# Worked Variants on an Archaeal Lrp/AsnC Regulator

One arginine stands out on this site: a positive charge on a β-strand, right after two greasy neighbors, with a glutamate and a histidine also within the site. It belongs to an Lrp/AsnC family transcriptional regulator from Archaea, of which the sequence here may be a single domain. The binder is a 94-residue miniprotein. Every verdict on binding below rests on a predicted interface, and the structures are models too; nothing has been measured.

Target: MIYGFVMVQCNTGLERNVYERLKTFDWVEELHPLFGEFDFILRVKADNPNHLAKHIIEEIRSIDGINHTKTFLEASFGPDSLETKG
Starting binder: PSINELFNEYYERFKELVKQGKLEEAFRMAGRELREKGVSPFEIAFVEILMYDRASAELGLKVSLADFVEELRQGKYYESPYGEREPPFVEMNV

Predicted complex (target, then binder):
Amino acid sequence: MIYGFVMVQCNTGLERNVYERLKTFDWVEELHPLFGEFDFILRVKADNPNHLAKHIIEEIRSIDGINHTKTFLEASFGPDSLETKG
Amino acid sequence: PSINELFNEYYERFKELVKQGKLEEAFRMAGRELREKGVSPFEIAFVEILMYDRASAELGLKVSLADFVEELRQGKYYESPYGEREPPFVEMNV
């Protein structure tokens, strides 16, 4: 299980459509509106990085009204990374 | 506080550190202070991602977060005075 963060820029006037479509995905765990260049930032759940890329390329970017996206993969540096296993 | 409010509070200090080439310090400053405010790990990550993206664009930087994240994983910053830090993130080219 991994998480990614996706920033979404919408074409003017299509923000509501994009919002409603993004809410239909159960793998979008959080969705926050923004002020500025990007309109939303989401937290996306996936089994692995390839699955995350598939969600973005095939499902998010297919939504009518998206101009641009940027994706960030959450690194595994939390408390678990402090306990190194051989 | 909302993601937008937290961004507005920390952005100028974050950007100034990035401008000075002090990316590690920028993330540690924001992460420490947001944690002290009780901000959740995921909200901290959202704010840091937004600040990094905006600062990189305004400064015209091509900063490799992948290299920074790998250095942190390898423990190169064991002796950091900032204590526990939220996990950094890596931009995906998708």
């Amino acid at each position: 299980m991994i998480y990614g963060f996706v920033m979404v820029q919408c074409n003017t006037g299509l923000e509501r459509n994009v919002y409603e479509r993004l809410k239909t995905f159960d793998w979008v765990e959080e969705l926050h509106p923004l002020f500025g260049e990007f309109d939303f930032i989401l937290r996306v759940k996936a089994d692995n990085p390839n699955h995350l890329a598939k969600h973005i390329i095939e499902e998010i970017r297919s939504i009518d009204g998206i101009n641009h996206t940027k994706t960030f993969l959450e690194a595994s540096f939390g408390p678990d990374s402090l306990e190194t296993k051989g | 506080p909302s993601i937008n409010e937290l961004f507005n509070e920390y952005y100028e200090r974050f950007k100034e550190l990035v401008k000075q080439g002090k990316l590690e310090e920028a993330f540690r400053m924001a992460g420490r202070e947001l944690r002290e405010k009780g901000v959740s790990p995921f909200e901290i990550a959202f704010v840091e991602i937004l600040m990094y993206d905006r600062a990189s664009a305004e400064l015209g930087l091509k900063v490799s977060l992948a290299d920074f994240v790998e250095e942190l994983r390898q423990g190169k910053y064991y002796e950091s005075p900032y204590g526990e830090r939220e996990p950094p993130f890596v931009e995906m080219n998708v």

The arginine is the target's R43. Around it lie F5, E30, H32, I41 and L42, and further along the site come K70, T71, F72, L73 and E74. The starting binder covers R43 with F42 and F46 from its helix 3, and runs its C-terminal stretch, P88 to V94, along the target's 71–75 segment. Each variant below is compared with the parent sequence, the best design so far.

## 1. E91I

E91 sits on the binder's strand 1. What happens if its charge gives way to a greasy branched side chain, E91I?

The variant is less likely to bind, by the model, and the parent sequence stays. E91 lies against the target's F72, whereas I91 has no reliably predicted position. Greasy bulk alone apparently does not replace glutamate here, though the contacts cannot say why.

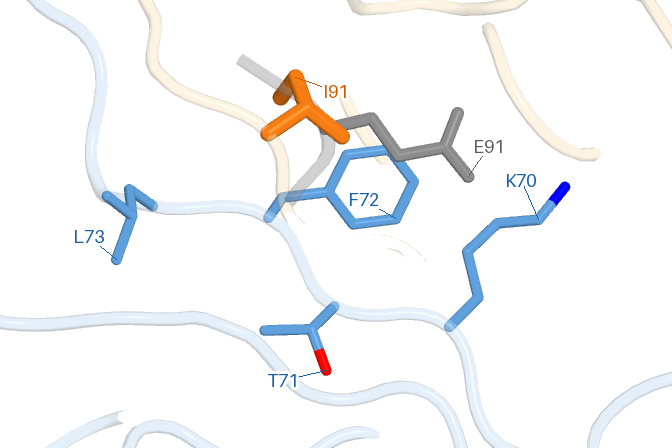
E91I in close-up, with the old side chain in gray, the new one in orange and the target's K70, T71, F72 and L73 in blue. Dashes in these pictures mark polar contacts in a single prediction; a bond that most other predictions lack is treated as absent in the text.

## 2. F89L

Two residues earlier on the same strand is F89. Can a smaller, non-aromatic side chain serve, as in F89L?

F89L scores below the parent sequence, which is kept. F89 rests on the target's F72; the model does not place L89 with confidence. A likely reason is that leucine cannot offer the flat aromatic face that phenylalanine brings to another phenylalanine.

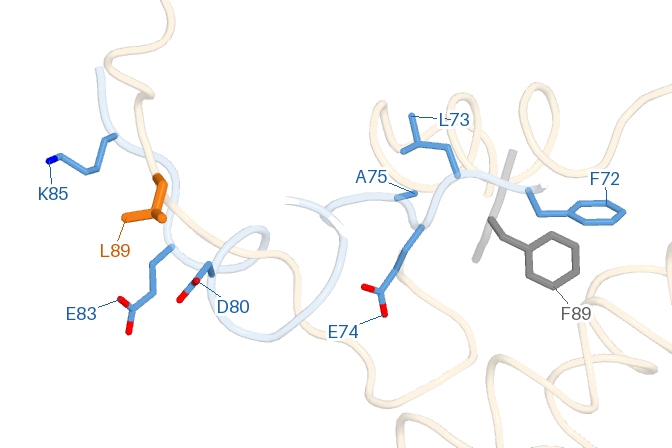
F89L, with the variant laid onto the earlier design's pose and the target's F72, L73, E74, A75, D80, E83 and K85 drawn.

## 3. V90W

Between those two sits V90. Is there room for the largest side chain, V90W?

This edit is predicted to impair binding, so the parent sequence is unchanged. V90 pairs backbone to backbone with the target's L73, and the model gives no dependable placement for W90. Tryptophan's bulk may disturb that pairing, but this is only an inference.

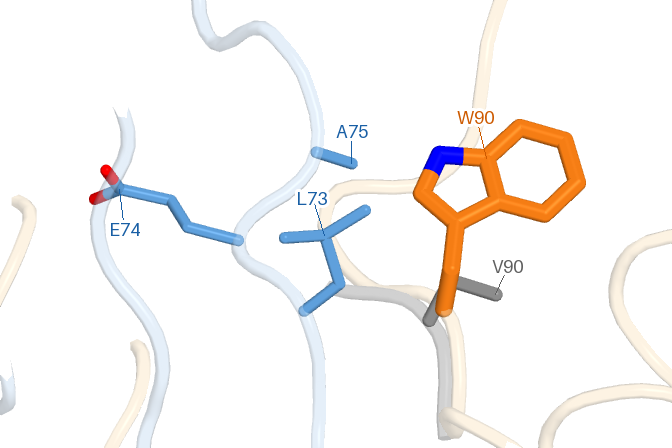
V90W in close-up, with the target's L73, E74 and A75 drawn.

## 4. F42N, P88A and E91A

Now three edits arrive together: F42N on helix 3, P88A in the loop before strand 1, and E91A on the strand. How does the trimmed binder fare?

By the model, it is less likely to bind, and the parent sequence remains. F42 covers R43, P88 pairs through its backbone with A75 and touches F77, and E91 lies on F72. None of the replacements is placed confidently. All three give up side-chain bulk, which may cost contact, but the loss cannot be assigned to any one of them.

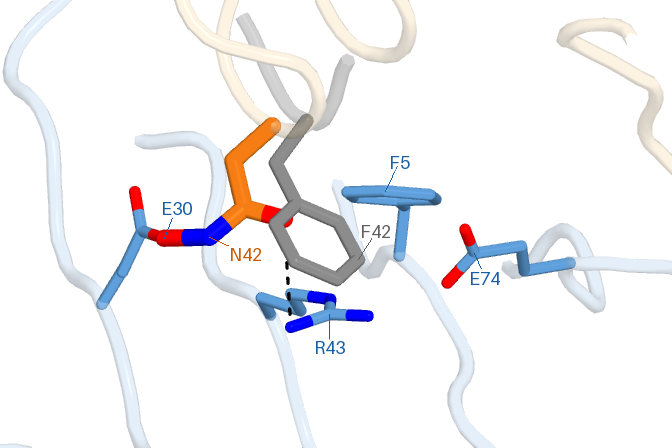
F42N in close-up, with the target's F5, E30, R43 and E74 drawn.

## 5. P41R

P41 opens helix 3. What does a long, positive side chain do there, P41R?

P41R is predicted to improve binding and becomes the parent sequence. P41 has no lasting contact with the target; R41 forms a salt bridge with E74, a natural match of opposite charges. The pose also shifts: N4's side chain now hydrogen-bonds to the backbone of P33, and F42 reaches Y3. The gain may therefore not belong to the salt bridge alone.

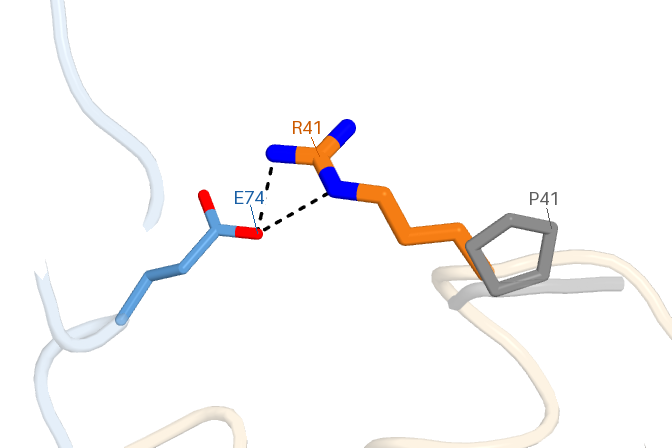
P41R in close-up, with the target's E74 drawn.

## 6. E86D

E86 lies in the loop before strand 1. Does shortening the acid, E86D, matter?

Hardly: the variant scores level with the parent sequence, which is retained. E86 has no lasting contact, and D86 only grazes F77. The charge is the same and little touches it, so a small effect is unsurprising.

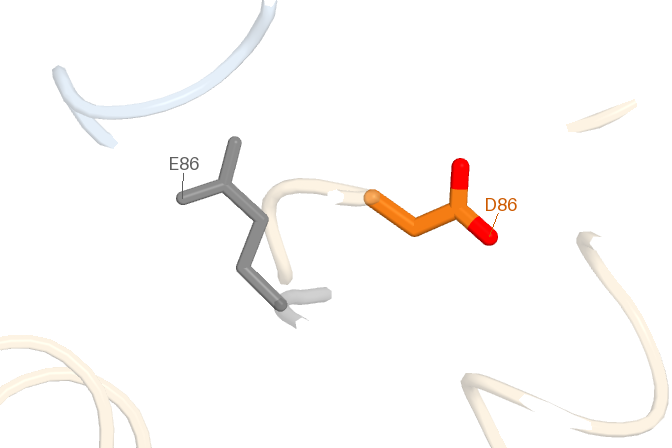
E86D, with the old binder laid onto the new pose; no target residue is close enough to be drawn.

## 7. A66E

A66 is on helix 4. What if it gains a negative charge, A66E?

The variant is more likely to bind, by the model, and is carried forward. Yet neither A66 nor E66 keeps a steady contact with the target. The one recorded gain is elsewhere, where the binder's P87 now touches F77. The contacts do not really explain the improvement.

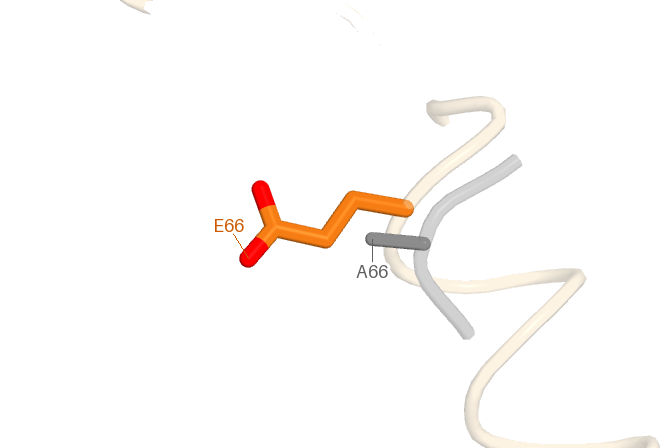
A66E in close-up; no target residue is close enough to be drawn.

## 8. E84D and R85Y

Two neighbors in the loop change at once: E84D shortens an acid, and R85Y swaps a positive charge for an aromatic ring. Is the pair an advance?

It scores below the parent sequence, which stays. Position 84 is free of the target before and after. R85 merely brushes the target's F77 and K85, and Y85 loses even that, while V69 on helix 4 lets go of A75. Those are small changes, and they leave the cause open.

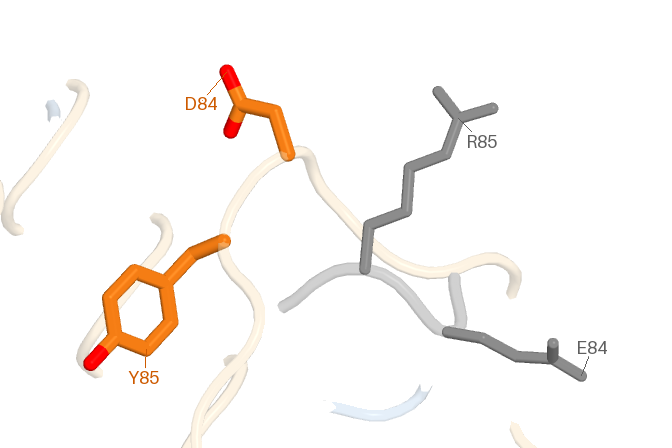
E84D and R85Y, with the old binder laid onto the new pose; no target residue is close enough to be drawn.

## 9. P88F and V90R

Both ends of a short stretch change: P88F in the loop and V90R on strand 1. Can this edge take larger side chains?

Together the edits are predicted to improve binding, and they join the parent sequence. F88 keeps the backbone pairing with A75, and R90 keeps both its pairing with L73 and its packing there. The pose moves, however. R41 loses its salt bridge with E74, and N4 loses its contacts with P33 and F35; in exchange, F42 reaches G4 and E74, and the binder's E43 forms a salt bridge with R43. That new pairing of opposite charges may help, but the two edits are not separated.

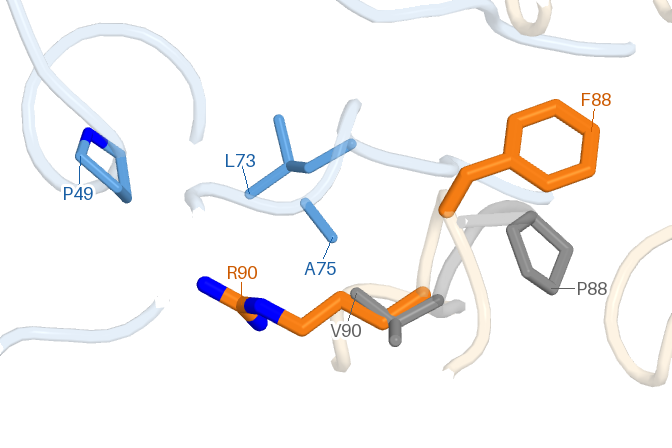
P88F and V90R in close-up, with the target's P49, L73 and A75 drawn.

## 10. F42Y and D53W

Helix 3 takes two edits: F42Y adds a hydroxyl to a ring, and D53W replaces a small acid with a large aromatic. Does the helix tolerate them?

The combination scores far below the parent sequence, which is kept. F42 nestles among Y3, G4, F5 and E74, while D53 touches L34 and hydrogen-bonds to the backbone of F35 and G36. Neither new residue has a trustworthy position. Tryptophan's size may suit that polar spot poorly, but either edit could be responsible.

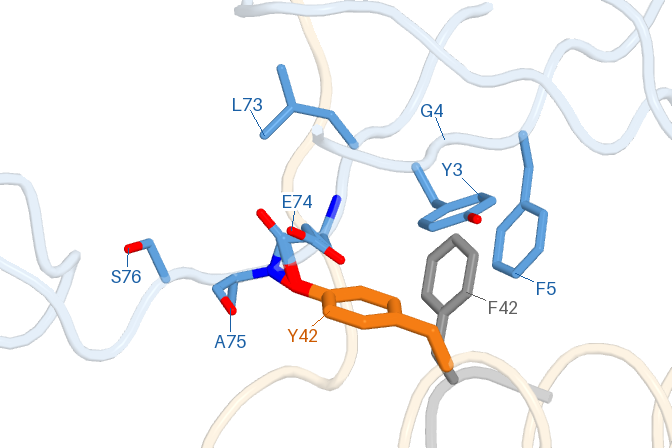
F42Y in close-up, with the target's Y3, G4, F5, L73, E74, A75 and S76 drawn.

## 11. E43D and D53N

The same helix is edited more gently: E43D shortens an acid, and D53N removes a charge while keeping a similar size. What follows?

The variant is more likely to bind, by the model, and becomes the parent sequence. D43 holds the salt bridge with R43. N53 still hydrogen-bonds to the backbone of F35 and now touches F35 as well as L34, though the bond to G36 is gone and I49 leaves I41. Keeping a compact polar group at 53 plausibly helps, but the edits came as a pair.

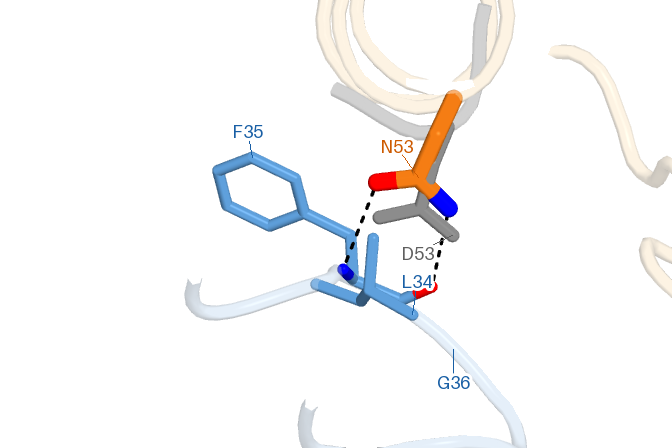
D53N in close-up, with the target's L34, F35 and G36 drawn.

## 12. I3S, S40Y and E66V

Three edits are spread across the binder: I3S on helix 1, S40Y in a loop, and E66V on helix 4. Do they add up?

They are predicted to improve binding, and all three are carried forward. S3 hydrogen-bonds to E30, where I3 only packed against it. Y40, like S40, has no steady contact. V66 stays against F38 and K70 but gives up E66's salt bridge with K70, along with its closeness to the like-charged E37. Shedding that repulsion may offset the lost bridge; the share of each edit is unknown.

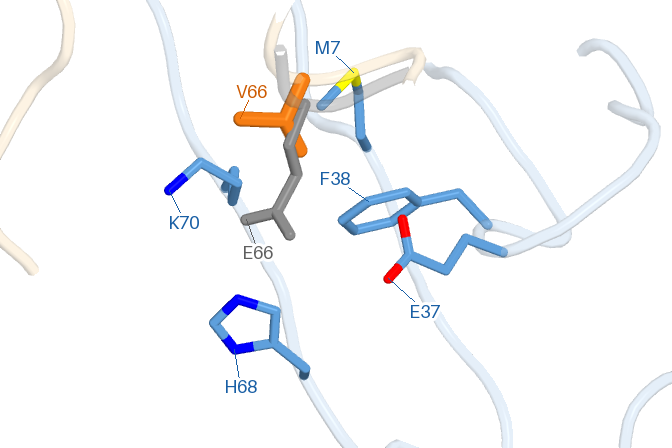
E66V in close-up, with the target's M7, E37, F38, H68 and K70 drawn.

## 13. E24D and V66E

What if glutamate returns to helix 4, V66E, alongside E24D on helix 2?

The result is about even, so the parent sequence stays. Position 24 has no steady contact either way. E66 regains its salt bridge with K70 but again sits near E37, so attraction and repulsion may roughly cancel. New contacts appear too: S3's backbone bonds to E30, while Y40 and D43 reach the target's K85. They bring no clear predicted gain.

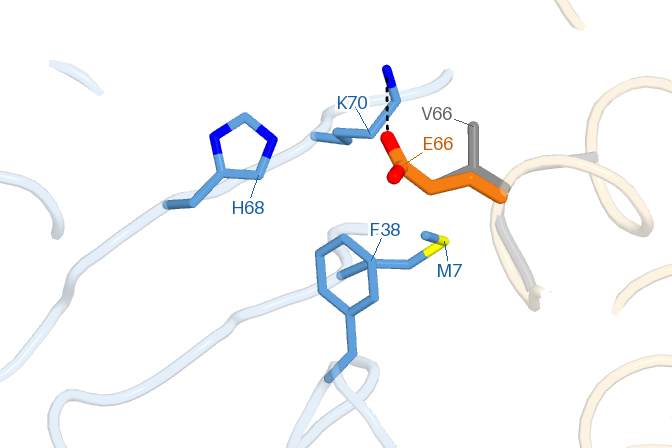
V66E in close-up, with the target's M7, F38, H68 and K70 drawn.

## 14. N53S

Position 53 is now tested alone. Is a smaller polar side chain enough, N53S?

By the model, the variant is far less likely to bind, and the parent sequence holds. S53 keeps the hydrogen bond to the backbone of F35 but loses its packing on L34 and F35, probably because serine is shorter. I49, L65 and V69 pick up contacts with I41, L34 and M7, while L65 leaves F38; these gains do not rescue the prediction.

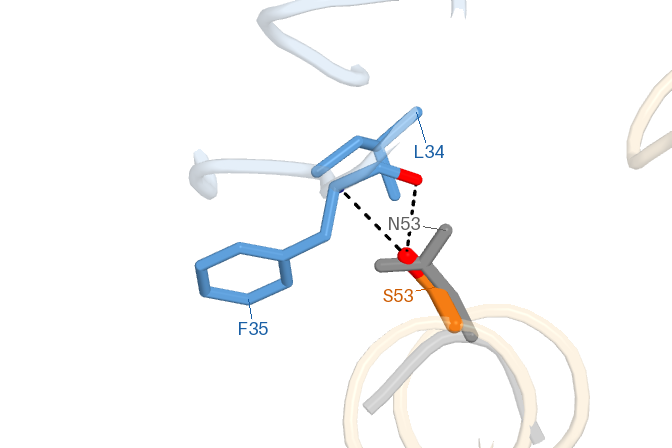
N53S in close-up, with the target's L34 and F35 drawn.

## 15. V66E, E91P and M92L

V66E comes back, joined by E91P on strand 1 and M92L just after it. How does this trio do?

It scores far below the parent sequence, which is retained. E66 gains a salt bridge with K70 but leaves F38. P91 loses E91's salt bridge with K70 and barely grazes T71 and F72. L92 keeps its backbone pairing with T71 but no longer reaches L52 and A53. The pose shifts as well, so this variant alone cannot single out a culprit.

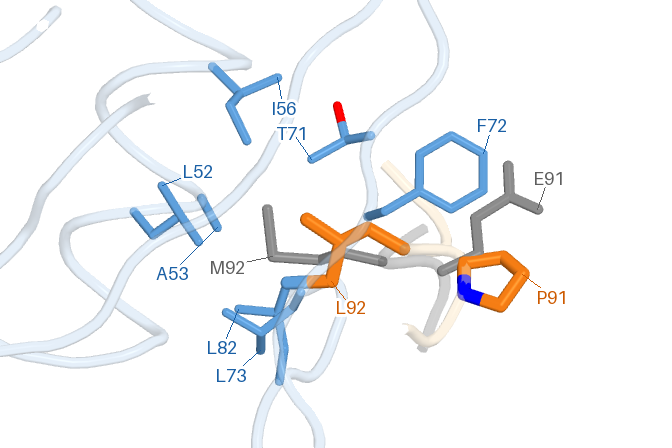
E91P and M92L in close-up, with the target's L52, A53, I56, T71, F72, L73 and L82 drawn.

## 16. S3I and M92L

M92L returns, this time with S3I, which restores the original residue on helix 1. Is this pair better?

It is predicted to impair binding, and the parent sequence stays. I3 packs on E30 but cannot make the side-chain hydrogen bond that S3 can. L92 keeps every contact of M92. Y40 gains E74, and L65 loses F38. The contacts lean toward position 3 as the weak point, without proving it.

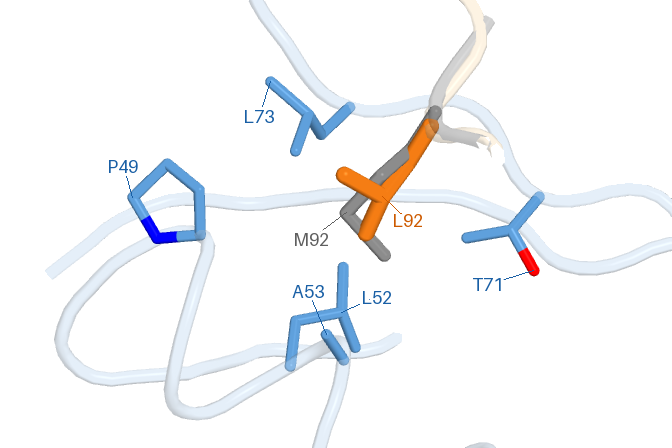
M92L in close-up, with the target's P49, L52, A53, T71 and L73 drawn.

## 17. E91P

Finally, E91P stands by itself. What does proline do on the strand?

The variant scores far below the parent sequence, which is unchanged. E91's salt bridge with K70 and its packing on F72 both vanish, the pose shifts, and V66 loses K70. Proline has no charge to offer the lysine, a likely part of the loss.

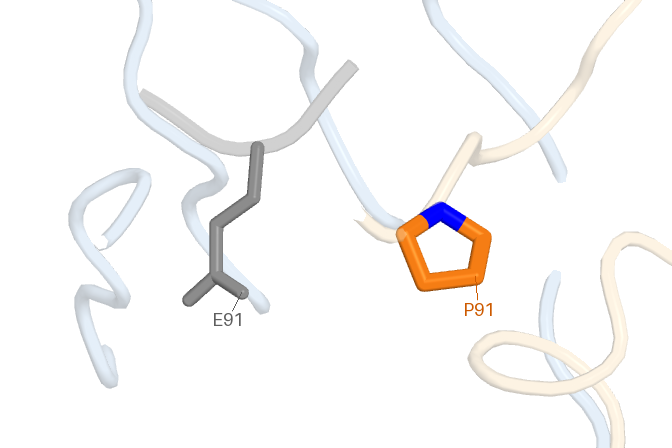
E91P, with the old binder laid onto the new pose; no target residue is close enough to be drawn.

## What this target wants

The best design is the variant that brought in I3S, S40Y and E66V, built on the earlier gains. It is predicted to bind far better than the starting binder.

Final binder: PSSNELFNEYYERFKELVKQGKLEEAFRMAGRELREKGVYRFDIAFVEILMYNRASAELGLKVSLVDFVEELRQGKYYESPYGEREPFFREMNV

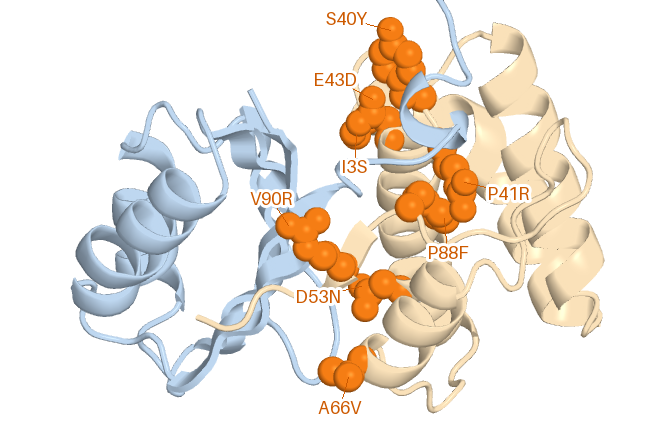
The whole final complex, with the target in pale blue, the binder in pale orange and the side chains that differ from the start as orange spheres.

The predictions favor a binder that meets this target in two places. Along its C-terminal stretch, positions 88, 90 and 92 pair by backbone with A75, L73 and T71. Between them, position 89 favors an aromatic ring for F5 and F72, and position 91 favors glutamate, which can answer K70; isoleucine and proline each fare worse there alone. Position 90 accepts arginine, in company with P88F, but not tryptophan.

On helix 3, F42 and F46 cover the greasy surface around F5, and an acid at 43 meets R43. Position 53 favors asparagine, polar yet long enough to touch L34 and F35; serine falls well short. On helix 4, valine and glutamate at 66 look nearly interchangeable, while at position 3 a small polar residue facing E30 seems preferable, though it was never tested alone.

What to avoid, by the same predictions, is proline or a purely greasy residue at 91, and shortening the side chain at 53. Doubt remains over F42N, F42Y, D53W and M92L, which were tried only in company.